Designing a minibinder against a Hymenobacter DUF6985 protein

The surface we are looking at belongs to a DUF6985 domain-containing protein from Hymenobacter. It spans loops, strands and short helical stretches, where many acidic side chains lie among aromatic rings. A 64-residue minibinder covered it with two helices and a connecting loop.

Target sequence: MLNWKETLRFSEFEGLTATVLLDFLRRKEPVSISFGEYGDMTELTSEAEAATEILLQRLPDLEQIVASTAFEHYQNVSREFKRIYGEKVEIPFAADAAALLPFYQLQRIYLPEDSEEGRFGLGFECEWEIEHGFGIQFRNWKIVEVGGDAEAFSFYD

Starting binder: MLREILRAIRRVRVDAARNADREILREARRRGDRSGAREAIEEAGSPLSYFFRGIFRLVIDLLN

Modelled complex:
Amino acid sequence: MLNWKETLRFSEFEGLTATVLLDFLRRKEPVSISFGEYGDMTELTSEAEAATEILLQRLPDLEQIVASTAFEHYQNVSREFKRIYGEKVEIPFAADAAALLPFYQLQRIYLPEDSEEGRFGLGFECEWEIEHGFGIQFRNWKIVEVGGDAEAFSFYD
Amino acid sequence: MLREILRAIRRVRVDAARNADREILREARRRGDRSGAREAIEEAGSPLSYFFRGIFRLVIDLLN
Repeated sequence: MLNWKETLRFSEFEGLTATVLLDFLRRKEPVSISFGEYGDMTELTSEAEAATEILLQRLPDLEQIVASTAFEHYQNVSREFKRIYGEKVEIPFAADAAALLPFYQLQRIYLPEDSEEGRFGLGFECEWEIEHGFGIQFRNWKIVEVGGDAEAFSFYD
Repeated sequence: MLREILRAIRRVRVDAARNADREILREARRRGDRSGAREAIEEAGSPLSYFFRGIFRLVIDLLN
């Protein structure tokens, strides 16, 4: 298995990123890690490295709250889509959080430049909101934002 | 194939949105004060994101 630190790369468009093969929510897939919200972080600090390692170690502990949150988001979005576009809209059917798992996947993890344990964002691709995605932001290991992509990567304080 | 194309377009759009926020966040960092950053980012809205939203919706409509 390739160490994610060996995949660290910087570009002006993507910023500082890495890739990790991650077993999460019954999927084993490559996931991108994006470092820093300002786009000019070119090297990883020891603090950011440690925060990343702790996050990756504790991700399995977050599966239940993430799955529950995804299902709630799915229900809210599905209700709005049906209200706006009628029953014709093509949305996958899932009766519960477990049944929803095949319809989304973690694509990217976001870490702020100022390292803080338990502060990060999770960005998902999902089939019920293809345009905006599904995003969750954590602080102190608790969810503080839920929404689309922007909620995963926007570290405002 | 269509799903992969939409996924690729979405990935580019996400990074573009992050980049659009970048200048607002960098200005806040230079000032030492991020208290207005959320409002400024929410007000700015990306014209490019709006353009891609239209194309994306049209493609889905044509294929459904």

Nothing here was measured; every structure and every outcome was computed. Each variant was compared with the parent, the best design up to that point, and all swaps were in the binder.

1. We began with V14A and R53M. Val14, in the first helix, lay against target Asp149 and Phe153, while Arg53, in the second, formed a salt bridge with target Glu131. With these swaps, the modelled complex seemed more loosely bound, and the parent stayed. No reliable pose emerged. Less nonpolar bulk or the missing charge could have been responsible.

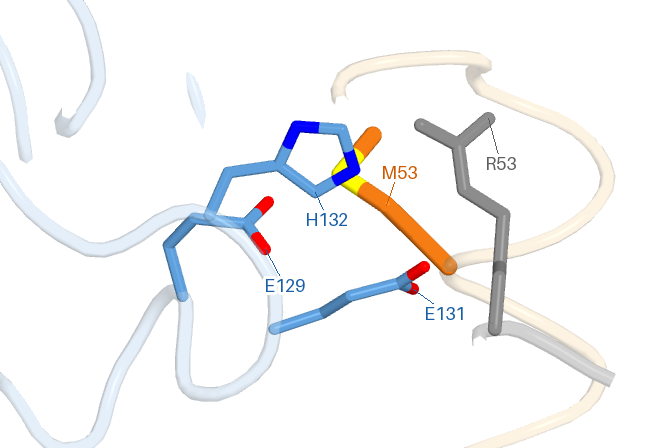
R53M near target Glu129, Glu131 and His132, with the variant laid onto the parent's pose (old side chain gray, new orange, target residues blue). These views use one predicted model apiece and draw its polar contacts as dashes; a bond that most other predictions lack is treated as absent in the text.

2. Next came D21N, R57E and I60V. Asp21 grazed target Phe153 and Ser154; on the second helix, Arg57 brushed target Phe81 and Tyr85, and Ile60 target Ile130. Predicted binding went up, making this the parent. Asn21 remained marginal, and the other two made no lasting contact, so the contacts did not explain the gain.

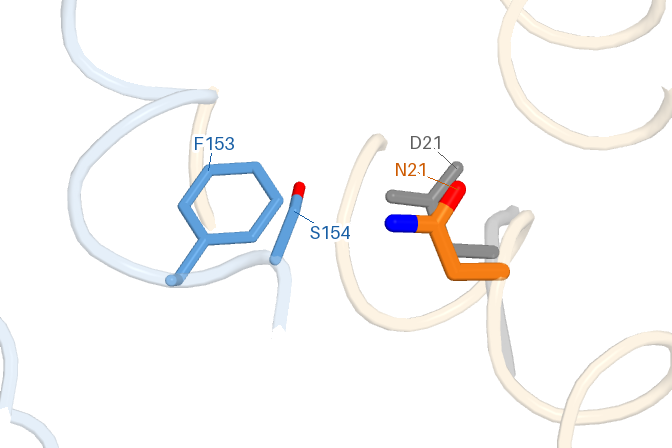
D21N beside target Phe153 and Ser154.

3. V14M alone changed the valine resting on target Asp149 and Phe153. This variant was predicted to be a much weaker binder than the parent and was dropped. It could not be placed with confidence. Perhaps a long, uncharged side chain fitted poorly beside the aspartate.

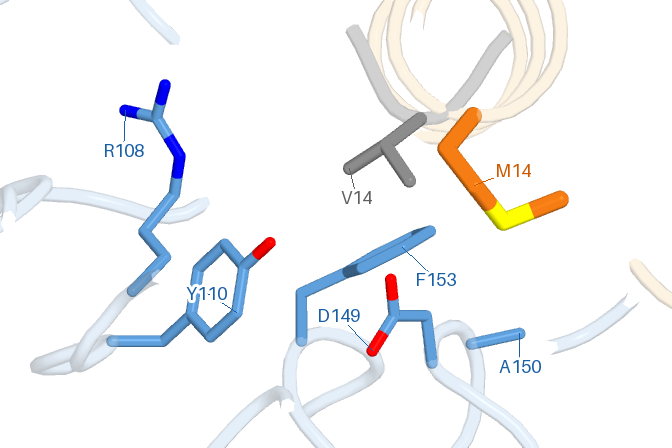
V14M among target Arg108, Asp149 and Phe153.

4. D15E, R18Q and R29N all fell in the first helix. Asp15 paired with target Arg108, Arg18 lay on target Tyr110 and Phe153, and Arg29 bridged to target Asp40 and Glu113. The modelled complex seemed far more loosely bound, so the parent stood. There was no dependable pose to inspect, though removing two positive charges may have hurt against so acidic a surface.

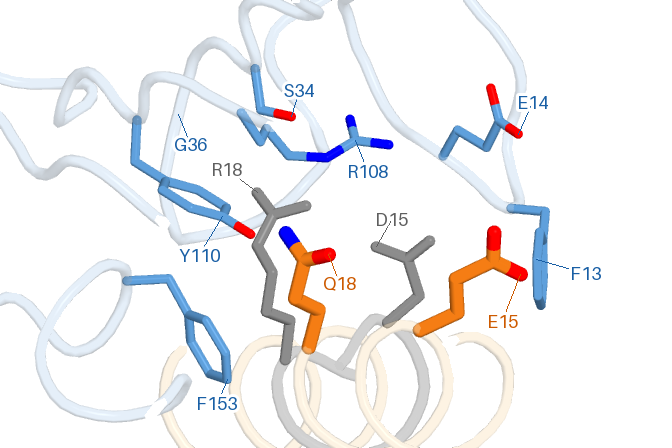
R18Q and D15E near target Phe13, Arg108, Tyr110 and Phe153.

5. R10N, V12Y and L25H were also in the first helix. Arg10 leaned on target Glu125, Val12 skimmed target Phe13, and Leu25 covered target Glu37 and Tyr38. Predicted binding went down, and we kept the parent. Tyr12 settled on Phe13 and His25 reached additional residues, but Asn10 hardly met the target. Losing the arginine's reach may have outweighed the additions.

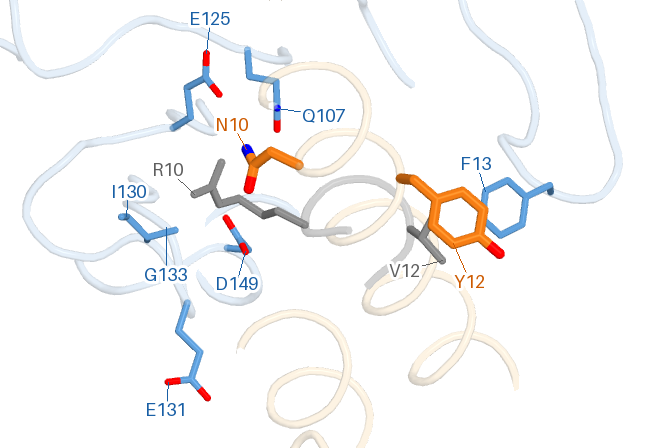
R10N and V12Y with target Phe13, Gln107 and Glu125.

6. S49E replaced a second-helix serine that had no regular partner. The variant was a stronger predicted binder and became the parent. Glu49 lay against target His132 and hydrogen-bonded to it, which probably repaid the cost of approaching the like charge of target Glu131.

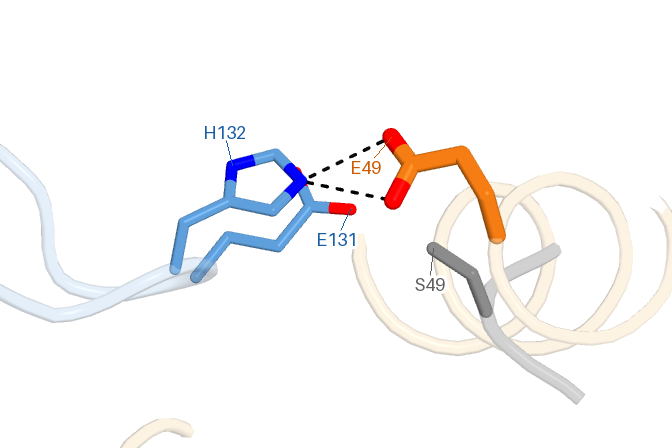
S49E next to target Glu131 and His132.

7. V14R and G45R changed the valine on target Asp149 and Phe153 and a second-helix glycine with no stable contact. The modelled complex seemed more tightly bound, and both swaps were carried forward. Arg14 lay on Asp149, though near the positive target Arg108. Arg45 gained a salt bridge to target Glu151 and a hydrogen bond to target Tyr156. Either could have helped, and replacing glycine also tends to steady a helix.

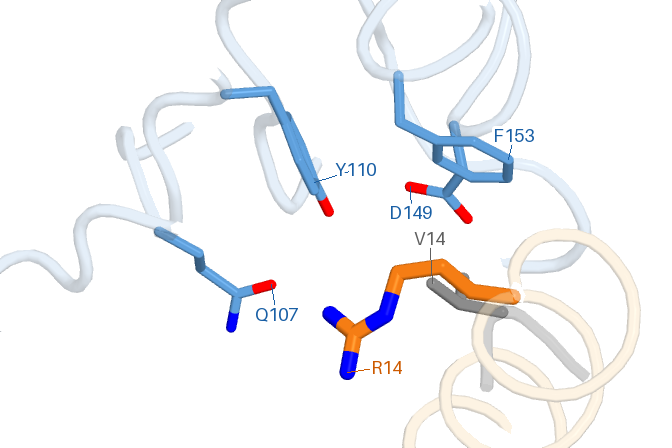
V14R among target Gln107, Tyr110, Asp149 and Phe153.

8. R3I, R7F and D15R altered the first helix. Arg3 and Arg7 both bridged to target Glu127, Arg7 also to target Glu125, and Asp15 rested on target Phe13. Predicted binding fell sharply, and the parent remained. Ile3 and Phe7 both touched target Ile130, and Arg15 paired with target Glu14. Nonpolar contact was apparently a poor substitute for the lost charge pairs, although no swap was isolated.

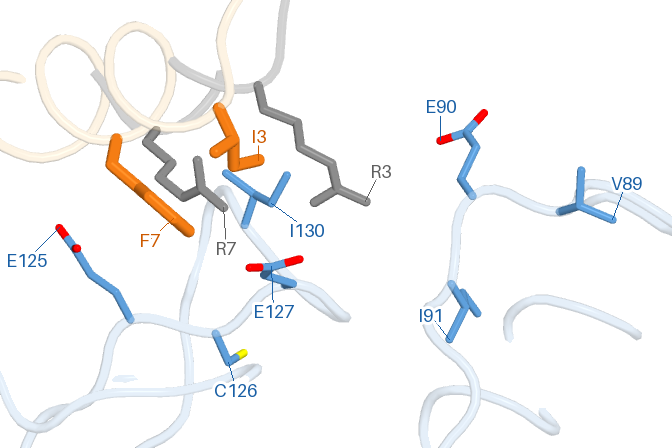
R7F and R3I near target Glu125, Glu127 and Ile130.

9. R14K and R29Q replaced one arginine lying on target Asp149 and another that lay on target Tyr38 and bridged to target Asp40. This was a weaker predicted binder than the parent and was set aside. Lys14 kept its predecessor's contacts, while Gln29 kept only Tyr38. The Asp40 bridge was plausibly the loss that mattered, especially as binder Arg26 lost its own bridge there too.

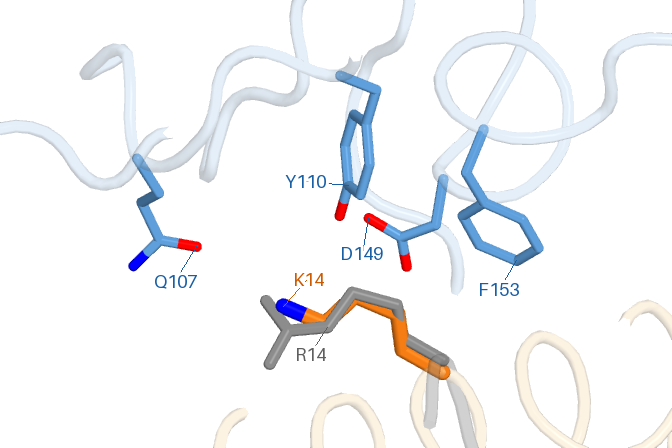
R14K with target Tyr110, Asp149 and Phe153.

10. I41V trimmed a second-helix isoleucine that sat on target Tyr156. The modelled complex seemed about as tightly bound, and the parent was retained. Valine still reached the ring, suggesting that the extra carbon added little.

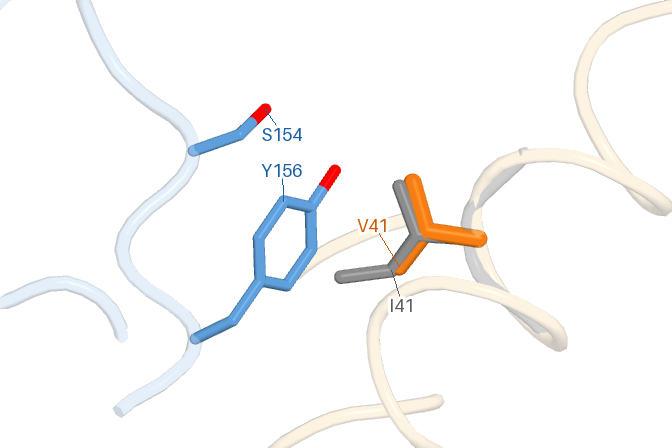
I41V beside target Ser154 and Tyr156.

11. R7E, R13I and R18L removed three first-helix arginines. Arg7 bridged to target Glu125 and Glu127, Arg13 touched target His132, and Arg18 lay on target Tyr110 and Phe153. Predicted binding went down, so none was kept. Glu7 now faced Glu125 with the same charge, Ile13 lost contact, and Leu18 held on to Phe153. The charge reversal was a likely culprit.

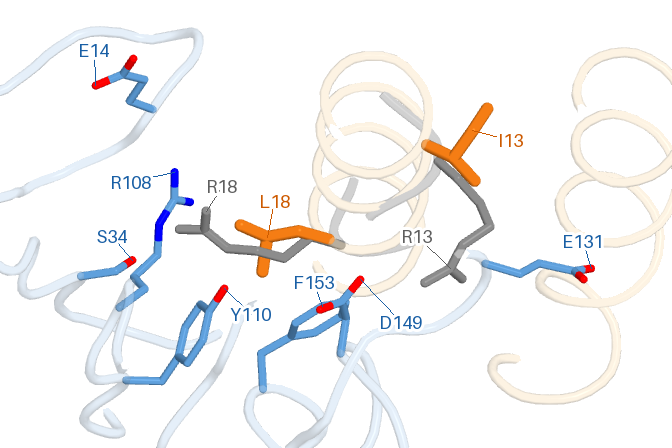
R18L and R13I near target Arg108, Tyr110, Glu131 and Phe153.

12. L6W and R10M sat a helical turn apart. Leu6 grazed target Val89 and Ile130, while Arg10 hydrogen-bonded to target Gln107 and bridged to target Asp149. The variant was predicted to bind far more weakly and was discarded. The pose moved; both new residues touched Ile130, but Met10 made neither polar link. That loss, or tryptophan's bulk, may have displaced the helix.

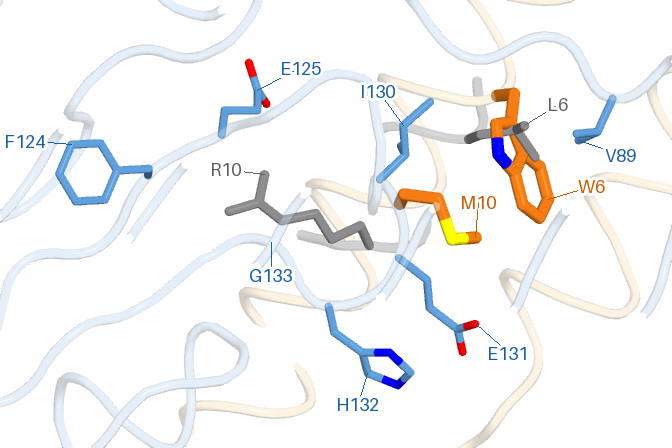
R10M and L6W around target Val89, Ile130 and Glu131.

13. E49R, V60I and N64S lay along the second helix and the tail. Glu49 hydrogen-bonded to target His132, Val60 touched target Tyr85 and Lys88, and Asn64 also touched Lys88. The modelled complex seemed much more loosely bound, leaving the parent in place. The binder shifted, Arg49 met His132 without the hydrogen bond, and the other two lost contact. Position 49 may need a hydrogen-bond acceptor, which arginine lacks.

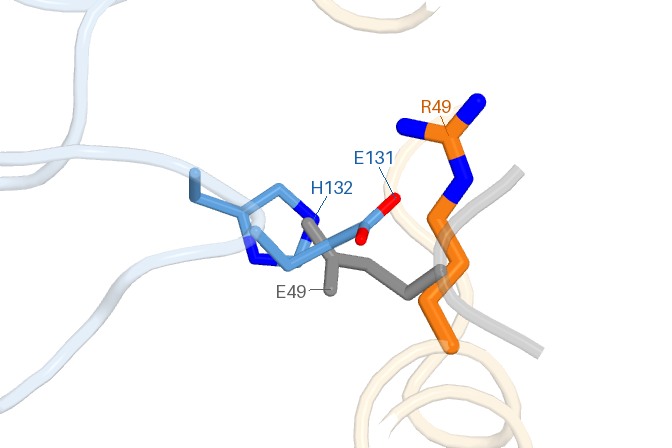
E49R near target Glu131 and His132, with the old binder laid onto the new pose.

14. R22K and R45L changed one arginine on each helix. Arg22 hydrogen-bonded to the backbone of target Phe13 and Glu14 and lay on target Tyr38 and Gly39; Arg45 held target Glu151 and Tyr156. Predicted binding stayed roughly put, and so did the parent. Lys22 preserved the packing without the hydrogen bonds, and Leu45 merely brushed target Ala150. Those polar links were evidently less essential than they looked.

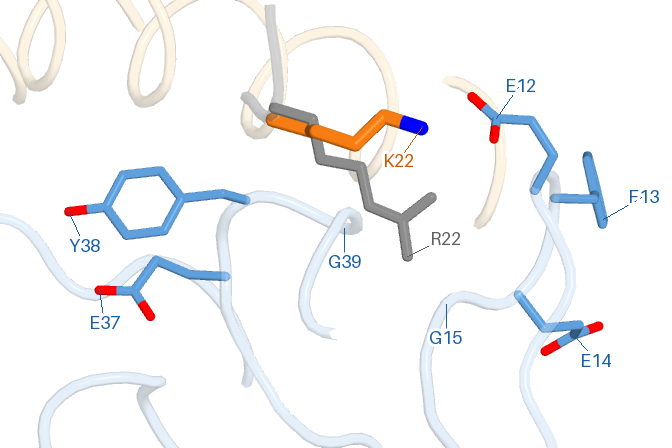
R22K among target Phe13, Glu14, Tyr38 and Gly39.

15. R7N, R10Y and R45W replaced arginines that bridged to target Glu125 and Glu127, to target Asp149, and to target Glu151, respectively. This was a far weaker predicted binder, and we stayed with the parent. No trustworthy pose was found. Since position 45 had tolerated leucine, suspicion fell on positions 7 and 10, though tryptophan's size could also have mattered.

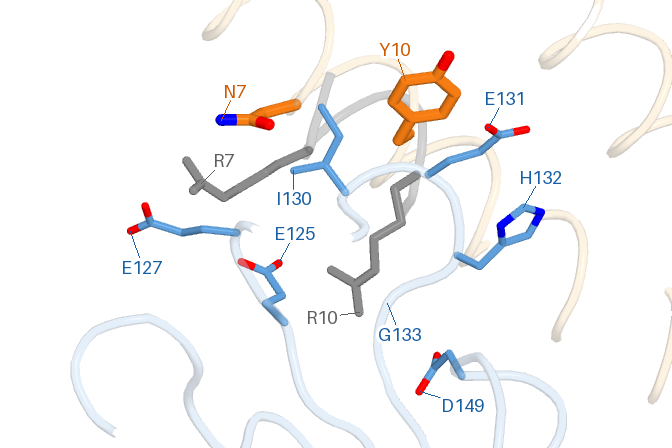
R10Y and R7N near target Glu125, Glu127 and Asp149.

16. Then came R11D, R18I and E49D. Arg11 scarcely reached target Glu125, Arg18 lay on target Tyr110 and Phe153 close to target Arg108, and Glu49 bonded to target His132 close to target Glu131. The modelled complex seemed more tightly bound, and this became the parent. Asp11 had no steady partner, Ile18 kept Phe153, and Asp49 kept its hydrogen bond. Relief of two like-charge encounters may explain the gain, though the swaps were not separated.

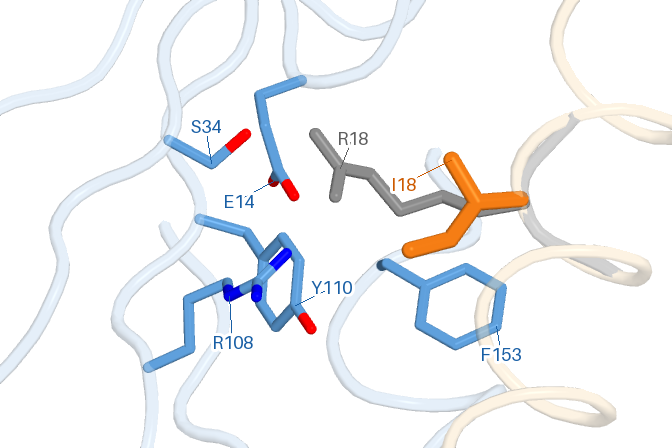
R18I beside target Arg108, Tyr110 and Phe153.

17. L2Q and R26L lay toward opposite ends of the first helix. Leu2 skimmed target Lys88 and Val89, and Arg26 rested on target Tyr38 and hydrogen-bonded to its backbone. Predicted binding went down, and the parent held. Gln2 lost contact, Leu26 packed without the bond, and binder Arg3 and Leu6 left target Ile130. Either end could have paid the price.

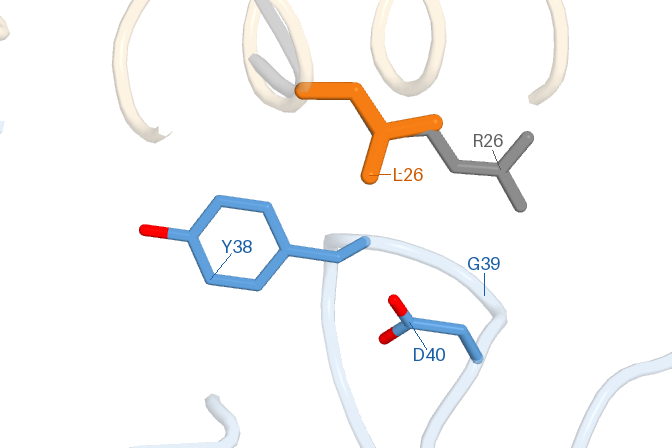
R26L with target Tyr38, Gly39 and Asp40.

18. R22N alone changed the arginine spanning the backbone of target Phe13 and Glu14 and the neighboring Tyr38 and Gly39. The variant was a much weaker predicted binder and was not kept. Asn22 still touched Tyr38 and bonded to the backbone of target Glu37, but lost the rest. Because lysine had been tolerated, length and positive charge probably mattered more than the particular hydrogen bonds.

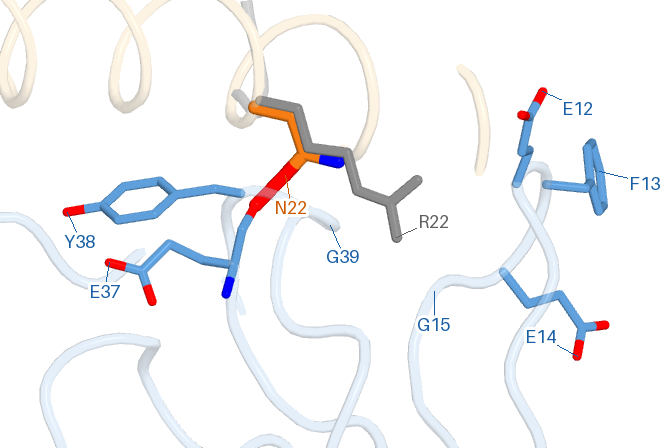
R22N among target Phe13, Glu14, Glu37 and Tyr38.

19. R38N and R45P were in the second helix. Arg38 bridged to target Glu145, Arg45 to target Glu151, and both contacted target Tyr156. The modelled complex seemed far more loosely bound, and the parent stayed. The pose moved, Asn38 kept only Tyr156, and Pro45 lost contact. Proline may have disrupted the helix in a way leucine had not, compounding the lost Glu145 bridge.

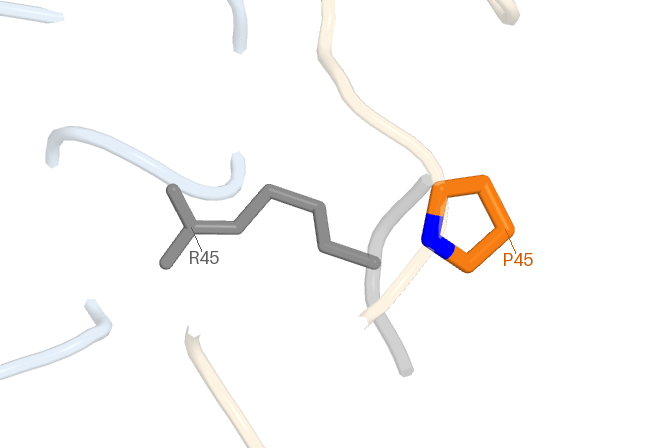
R45P, with the old binder laid onto the new pose and no target residue close enough to draw.

The best design was variant 16, carrying R11D, V14R, R18I, D21N, G45R, E49D, R57E and I60V. It was predicted to bind far better than the start, with a confidently modelled interface.

Final binder: MLREILRAIRDVRRDAAINANREILREARRRGDRSGAREAIEEARSPLDYFFRGIFELVVDLLN

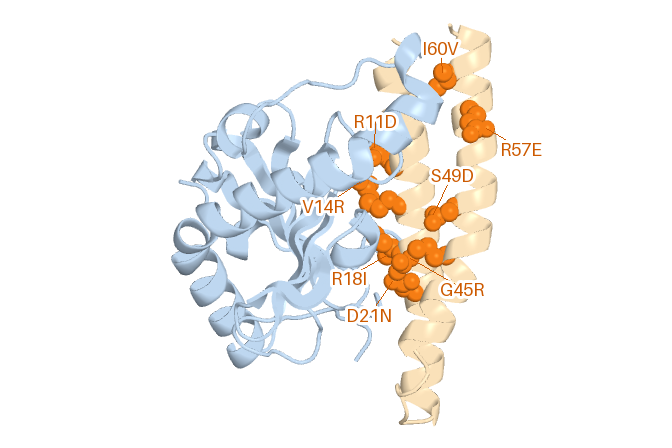
The final complex, with the target pale blue, the binder pale orange and the side chains that differ from the start as orange spheres.

So what did this target want? The predictions favored long, positive side chains along the binder's first helix: at 7 and 10 facing target Glu125, and at 22, 26 and 29 around target Tyr38 and Asp40. They also favored a small acid at binder position 49 for target His132, and accepted nonpolar branched residues at 18 on target Phe153 and at 41 on target Tyr156. Binder Arg3, Arg34, Arg38 and Arg53 supplied further polar links, though none was tested alone.

The clearest things to avoid were methionine at binder position 14 and asparagine at 22. Combined swaps also argued against proline within the second helix and against giving up the arginines at 7 and 10. Yet more positive charge was not always favored: the best design shed arginines that hardly touched the target or sat beside its Arg108.